# Designing a minibinder against an HPr domain-containing protein

The target is an HPr domain-containing protein from Planctomycetales.

Target sequence: METGNQPKATRAVEVKNPQGLHLRPGEAFARTASEFKSTIEVISGDRRVDGKSLLDIATLGASQGTQLEIEAHGPDAEVAVEVLAKIVETTSVDELTKEP

Starting binder sequence: SKYEREIASLYKQIKMLRQHRKDFKQYIKDNKGSKVKADKAKVKRYKGLIKEVYIKIKKIKKQIKVVKPKLKIDRLLNN

A model of the two together, with the target as the first chain:
């Protein structure tokens, strides 16, 4: 059986955080994404950015209601998209994610 | 055209990065004297992010310099 060396997972999500995916929620997203081995990308319209880069995510300008796609490639891709989708869909990401 | 949309997106990215840099600088100003370990760590992190914003803006400006001539040529060839 031929299987890919890098599993792929995708998840379409809507930004439900009132603050969108800018600075504070974006930091939570990027920090969480960095804990996975998979590469992570966030797609918004014609933009595709590194999901582990806070500043790249911030340049998306993804406000509440924005439709995004989370794409992951790697050994933990399915778990990664699932966890990250919850961050995008959570209304108070900063309050749900501890930050020292 | 596609080049016009690309240039507009690049300028929008610069605008967003400049606002984030302003927010980082404000946080640092408000917290520079704090003795709280977490505040000090965030100040240090934000100082690093300011340097990265500078680099990203410079890269985006370079992209704009590449695209603008292409737009001019595209307009000449396609009316």
């Amino acid at each position: 059986m031929e299987t890919g060396n890098q599993p792929k997972a995708t998840r379409a999500v809507e930004v439900k955080n009132p603050q969108g995916l800018h600075l504070r929620p974006g930091e939570a997203f990027a920090r969480t994404a960095s804990e996975f081995k998979s590469t992570i990308e966030v797609i918004s319209g014609d933009r595709r950015v590194d999901g582990k880069s806070l500043l790249d995510i911030a340049t998306l300008g993804a406000s509440q209601g924005t439709q995004l796609e989370i794409e992951a490639h790697g050994p933990d891709a399915e778990v990664a998209v699932e966890v990250l989708a919850k961050i995008v869909e959570t209304t108070s990401v900063d309050e749900l994610t501890k930050e020292p | 055209s596609k080049y016009e949309r690309e240039i507009a997106s690049l300028y929008k990215q610069i605008k967003m990065l400049r606002q984030h840099r302003k927010d980082f600088k404000q946080y640092i100003k408000d917290n520079k004297g704090s003795k709280v370990k977490a505040d000090k760590a965030k100040v240090k992190r934000y100082k690093g992010l300011i340097k990265e914003v500078y680099i990203k803006i410079k890269k985006i400006k370079k992209q704009i310099k590449v695209v603008k001539p292409k737009l001019k040529i595209d307009r000449l060839l396609n009316n």

All structures and binding outcomes here come from computational prediction, and none has been measured in an experiment.

## Target L55 and its surroundings

Step 1 makes the mutations H20I in the binder's first helix and I60R in its second, and the pair scores above the starting design. The start has no reliable placement on the target, whereas now I20 lightly touches target L55 and A58. Replacing a polar histidine with isoleucine plausibly suits these nonpolar neighbours. R60 lands near target R47, a like charge, which offers no obvious benefit, but the two effects cannot be separated. This design becomes the template, the best so far, on which further mutations are made.

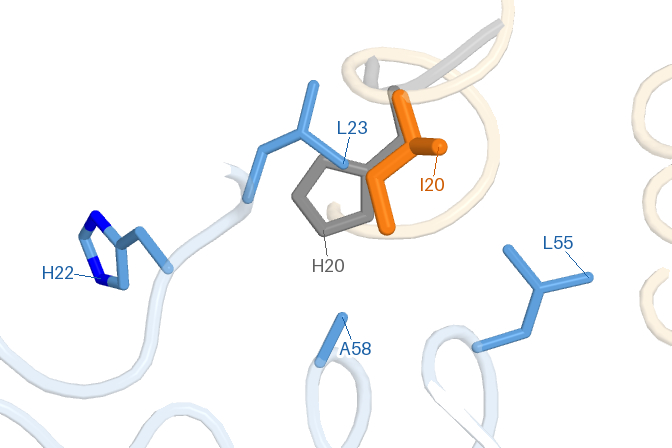
H20I is shown with target H22, L23, L55 and A58, with the old side chain in gray, the new one in orange and the target's residues in blue. Here and below, any dashes link polar atoms that lie close in one sampled model; the text follows the consensus of the predictions, so the two can differ.

## Target R47 and T59

Step 2 combines Q13E and L17I, both in helix 1, for a large predicted loss. In the template, Q13 hydrogen-bonds to target R47 and lies against both R47 and T59, while L17 also rests on T59. The variant has no dependable binding mode. Glutamate might be expected to suit an arginine, but any such attraction fails to hold this variant in place. The added charge or the altered branching at position 17 could be responsible, and neither is kept.

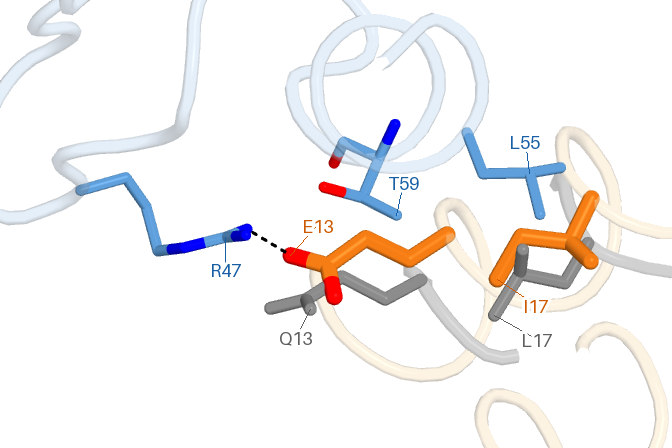
Q13E and L17I are shown with target R47, L55 and T59.

Step 3 introduces D23Y in helix 1 and R60K in helix 2, which together are predicted to be neutral. The tyrosine packs against target L23, which the aspartate only grazed, but binder Q13 loses its packing on target T59. Lysine leaves a positive charge near target R47, as arginine did. The contact gained may offset the one lost, and the template stands.

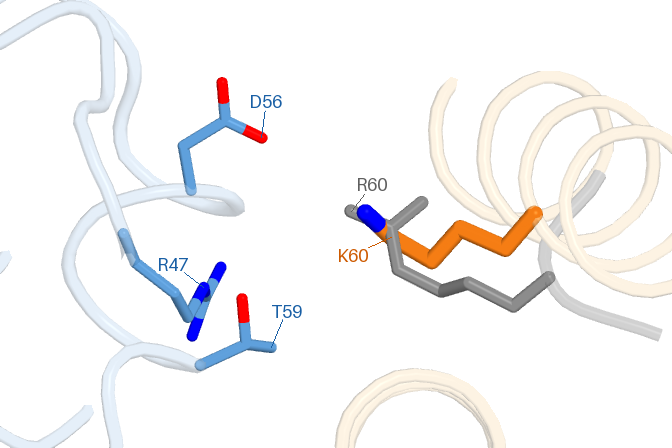
R60K is shown with target R47, D56 and T59.

In step 4, S9E with Q13W scores far below the template. Binder S9 only brushes target R47, whereas Q13 fits closely against R47 and T59. After the mutations, the binder cannot be placed with confidence. Tryptophan may be too bulky for the glutamine's site, although the new charge at position 9 could also contribute. Both are discarded.

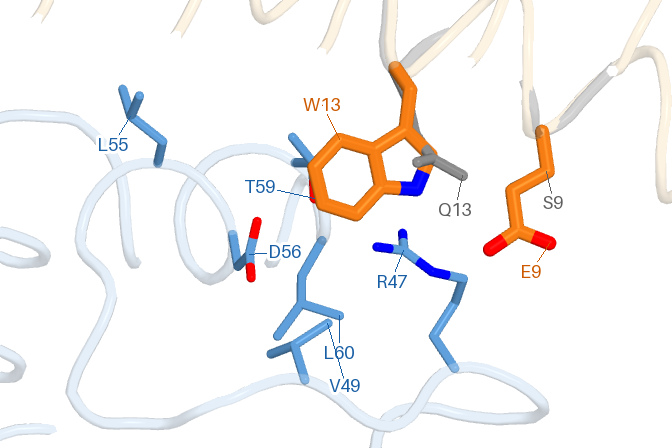
Q13W and S9E are shown with target R47, V49, L55, D56, T59 and L60, with the variant laid onto the earlier design's pose.

Step 5 pairs S9A with Q13R and is predicted to be deleterious. A9 has no lasting contact with the target. R13 still lies against target R47, but it loses the hydrogen bond and the T59 contact, and it brings like charges together. A new salt bridge between binder K42 and target E27 apparently does not compensate, so the template is retained.

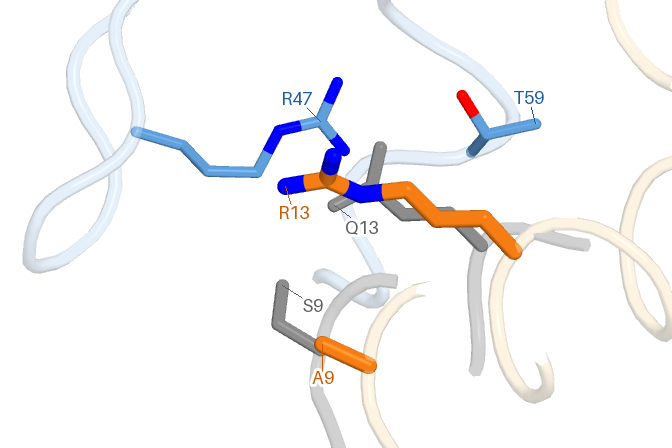
Q13R and S9A are shown with target R47 and T59.

Step 6 tries S9A with Q13D, and the result is a predicted loss. D13 forms a salt bridge with target R47 and stays against T59, though it no longer packs on the arginine. A9 again makes no steady contact, and binder K42 again pairs with target E27. These contacts look favorable and do not readily explain the outcome. Glutamine may simply fit best, but S9A is shared with step 5 and could contribute to both losses. Neither mutation goes forward.

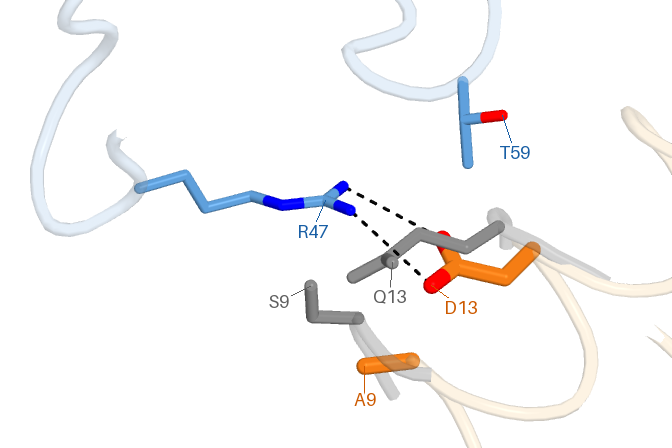
Q13D and S9A are shown with target R47 and T59.

## The leucine patch: target L23, L54 and L55

Step 7 makes L49I and K56A in helix 2, a combination predicted to be strongly deleterious. In the template, binder L49 skims target L54 and L55, while K56 lies along L55 and forms a salt bridge with target D56. The variant has no well-defined position on the target. Alanine is too short to supply either of the lysine's interactions, which is a plausible cause, though the change of shape at position 49 may matter too. The pair is dropped.

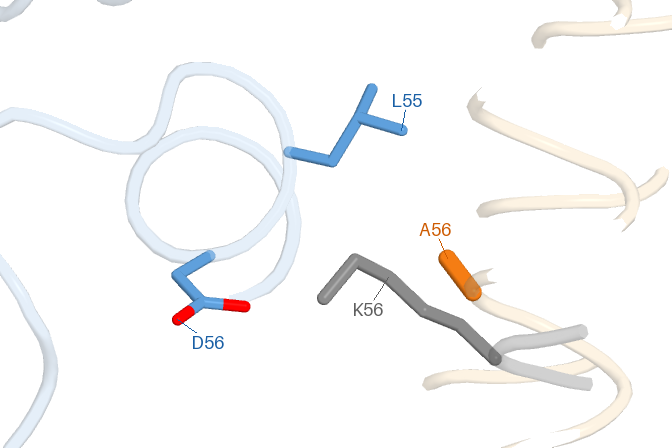
K56A is shown with target L55 and D56.

Step 8, Q13W with F24L, scores far below the template. Binder F24, in helix 1, had covered target L23 and L55, and Q13 had engaged R47 and T59, but no reliable complex is now predicted. Both variants containing W13 behave this way, which casts suspicion on the tryptophan and leaves the effect of L24 unknown. The template is unchanged.

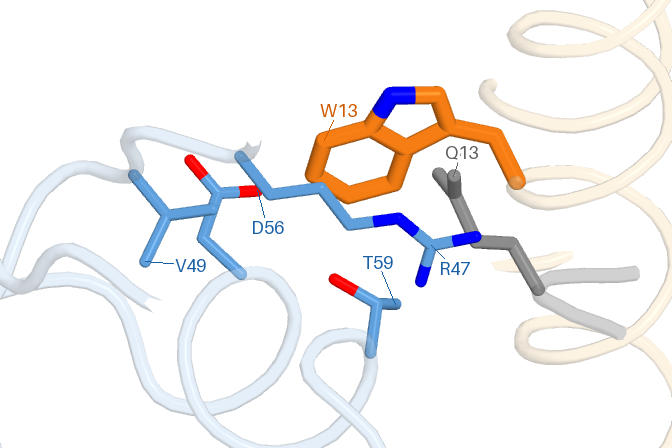
Q13W is shown with target R47, V49, D56 and T59.

Step 9 brings K42R and K56M into helix 2 and gives a large predicted gain. M56 keeps the packing on target L55 but gives up the salt bridge to D56. R42 just reaches target E27, where the lysine had no steady partner. Elsewhere, binder I20 now packs against target L23, L54 and L55, while Q13 loses its hydrogen bond to R47.

The binder thus seems to trade polar interactions for a closer fit to the leucines. Read alongside step 7, this suggests that position 56 needs a long side chain to cover L55 more than it needs a charge. The credit cannot be divided between the mutations, and both enter the template.

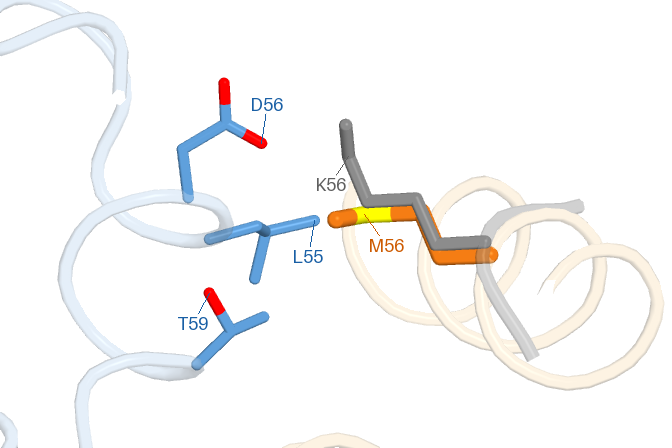
K56M is shown with target L55, D56 and T59.

In step 10, I20N and R45A produce a large predicted loss. Binder I20 had been nestled among target L23, L54, L55 and A58, and R45, in helix 2, had formed a salt bridge with target E27. No convincing binding mode remains. Asparagine puts a polar amide in a nonpolar site, as the starting histidine put a polar ring there, and alanine removes a charge pair. Either could be enough, so I20 and R45 both stay.

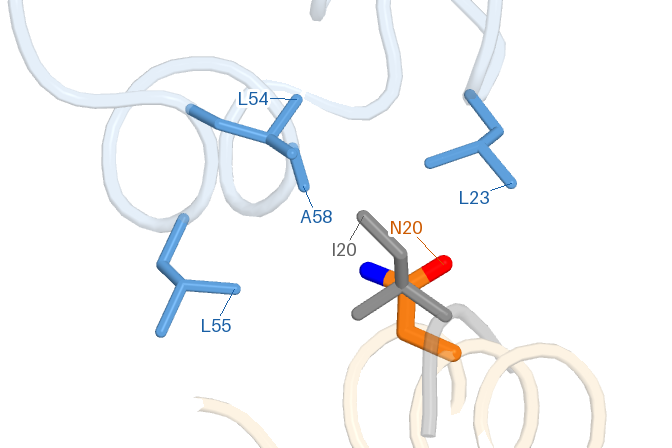
I20N is shown with target L23, L54, L55 and A58, with the variant laid onto the earlier design's pose.

## The borders of the leucine patch

Step 11 makes K12F and F24M in helix 1, and the pair is predicted to be beneficial. The lysine barely reached target L60 and G61, whereas F12 packs onto the G61 loop. Glycine has no side chain, so its exposed backbone can accommodate a flat ring. M24 keeps contact with target L23 but gives up the phenylalanine's contacts with L54 and L55. The new packing at G61 may outweigh that reduction, or flexible methionine may let the helix sit better. Both mutations join the template.

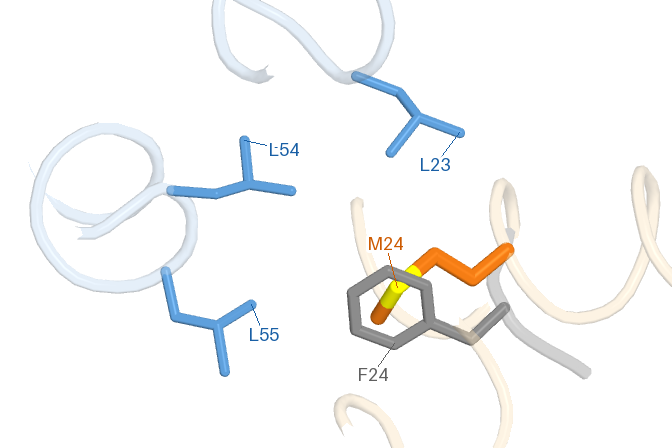
F24M is shown with target L23, L54 and L55.

With L17H and L49F, step 12 scores below the template. H17 retains the leucine's packing on target T59 and adds a hydrogen bond to the backbone of L55. F49 reaches target L54 as well as L55. The added contacts do not account for the loss, though burying a polar histidine or fitting in a larger ring could carry a cost. Both leucines are retained.

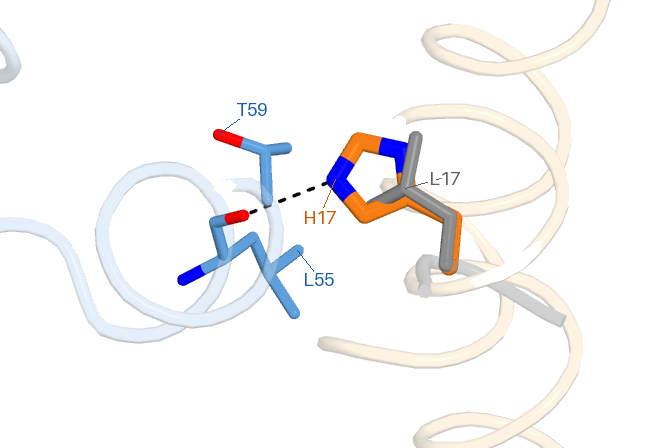
L17H is shown with target L55 and T59.

Step 13 changes helix 2 with A41V and E52D and is predicted to be neutral. Position 41 has no steady target contact with either side chain, and position 52 only grazes target L55 as glutamate or aspartate. Conservative changes at such peripheral sites would be expected to matter little, and the template stays as it is.

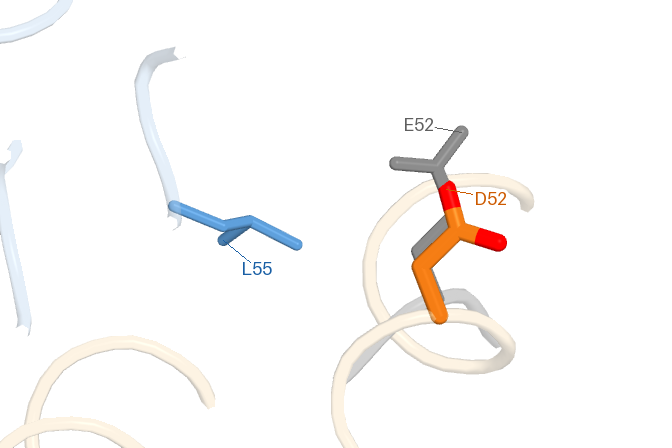
E52D is shown with target L55.

## The flanks at target E27 and G61

Step 14 combines Y27R in helix 1 with R42N in helix 2 and is predicted to be strongly deleterious. In the current template, binder Y27 lightly touches target R24, and R42 forms a salt bridge with target E27 despite lying near R24. The variant cannot be docked with confidence. It probably sets a new positive charge against R24 while removing a partner for E27, and either change could hurt. Both are set aside.

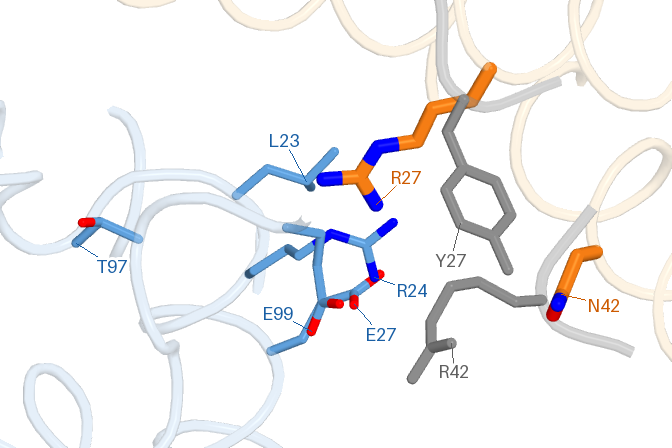
Y27R and R42N are shown with target L23, R24, E27, T97 and E99.

Step 15 places M16Y and D23W in helix 1, for a large predicted loss. Binder M16 had rested on target T59 and G61, while D23 barely met target L23, and the variant has no reliable placement. Tyrosine at position 23 was tolerated in step 3, so a rigid ring replacing the flexible M16 is a reasonable suspect. The still larger tryptophan cannot be cleared, however, and neither is adopted.

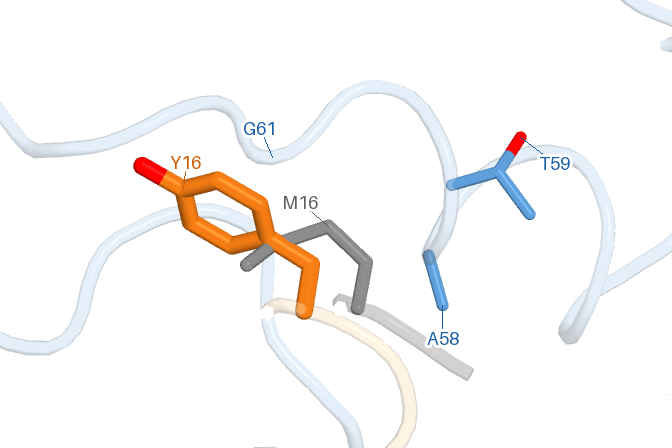
M16Y is shown with target A58, T59 and G61.

Step 16, A38S with Y46F in helix 2, scores level with the template. Position 38 makes no lasting target contact before or after. F46 packs on target L23 and E27 as the tyrosine did but lacks its hydrogen bond to E27, while binder R42 gains packing on E27. The ring therefore appears to matter more than its hydroxyl. The template is kept.

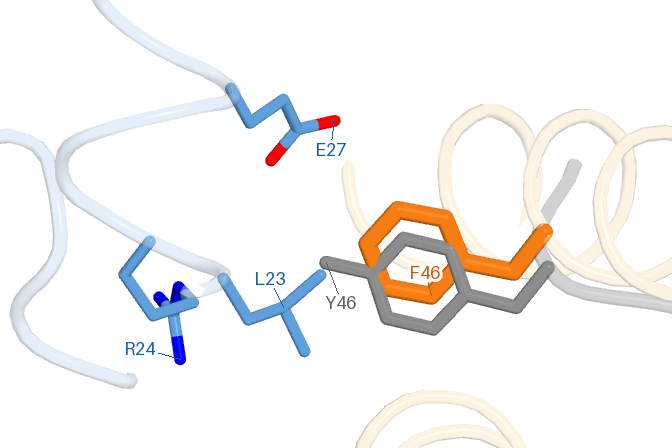
Y46F is shown with target L23, R24 and E27.

## What the target asks of a binder

The best design is the template from step 11, carrying K12F, H20I, F24M, K42R, K56M and I60R. It scores far above the starting design, and its interface is predicted with confidence.

Final binder sequence: SKYEREIASLYFQIKMLRQIRKDMKQYIKDNKGSKVKADKARVKRYKGLIKEVYIMIKKRKKQIKVVKPKLKIDRLLNN

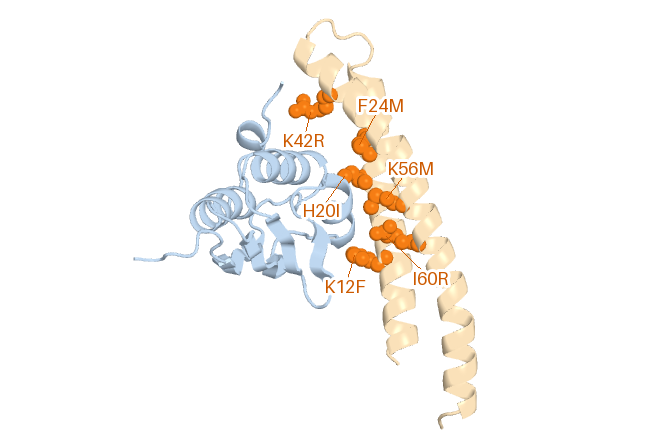
The whole final complex is shown with the target in pale blue, the binder in pale orange and the side chains that differ from the start as orange spheres.

Because every step changes two residues, the lessons for individual positions are inferences. Above all, the predictions favor nonpolar coverage of target L23, L54, L55 and A58. Binder I20 sits at the centre, M24 and the ring of Y46 cover L23, and L49, V53 and M56 surround L55. Position 56 appears to need length and nonpolar surface, and can do without a salt bridge.

On one flank, the predictions favor close packing over target R47, T59 and G61, with a ring at binder position 12, glutamine at 13, methionine at 16 and leucine at 17. On the other, they favor arginines at binder positions 42 and 45 to pair with target E27, even with target R24 and R31 nearby. Positions 38, 41 and 52 seem to tolerate conservative changes.

The predictions argue against a polar residue at binder position 20, short side chains at 42, 45 or 56, charges at 13, bulky rings at 13 or 16, and an added positive charge at 27. An extra hydrogen bond or salt bridge does not guarantee a predicted gain, and the favored designs are those that preserve the fit around the target's leucines.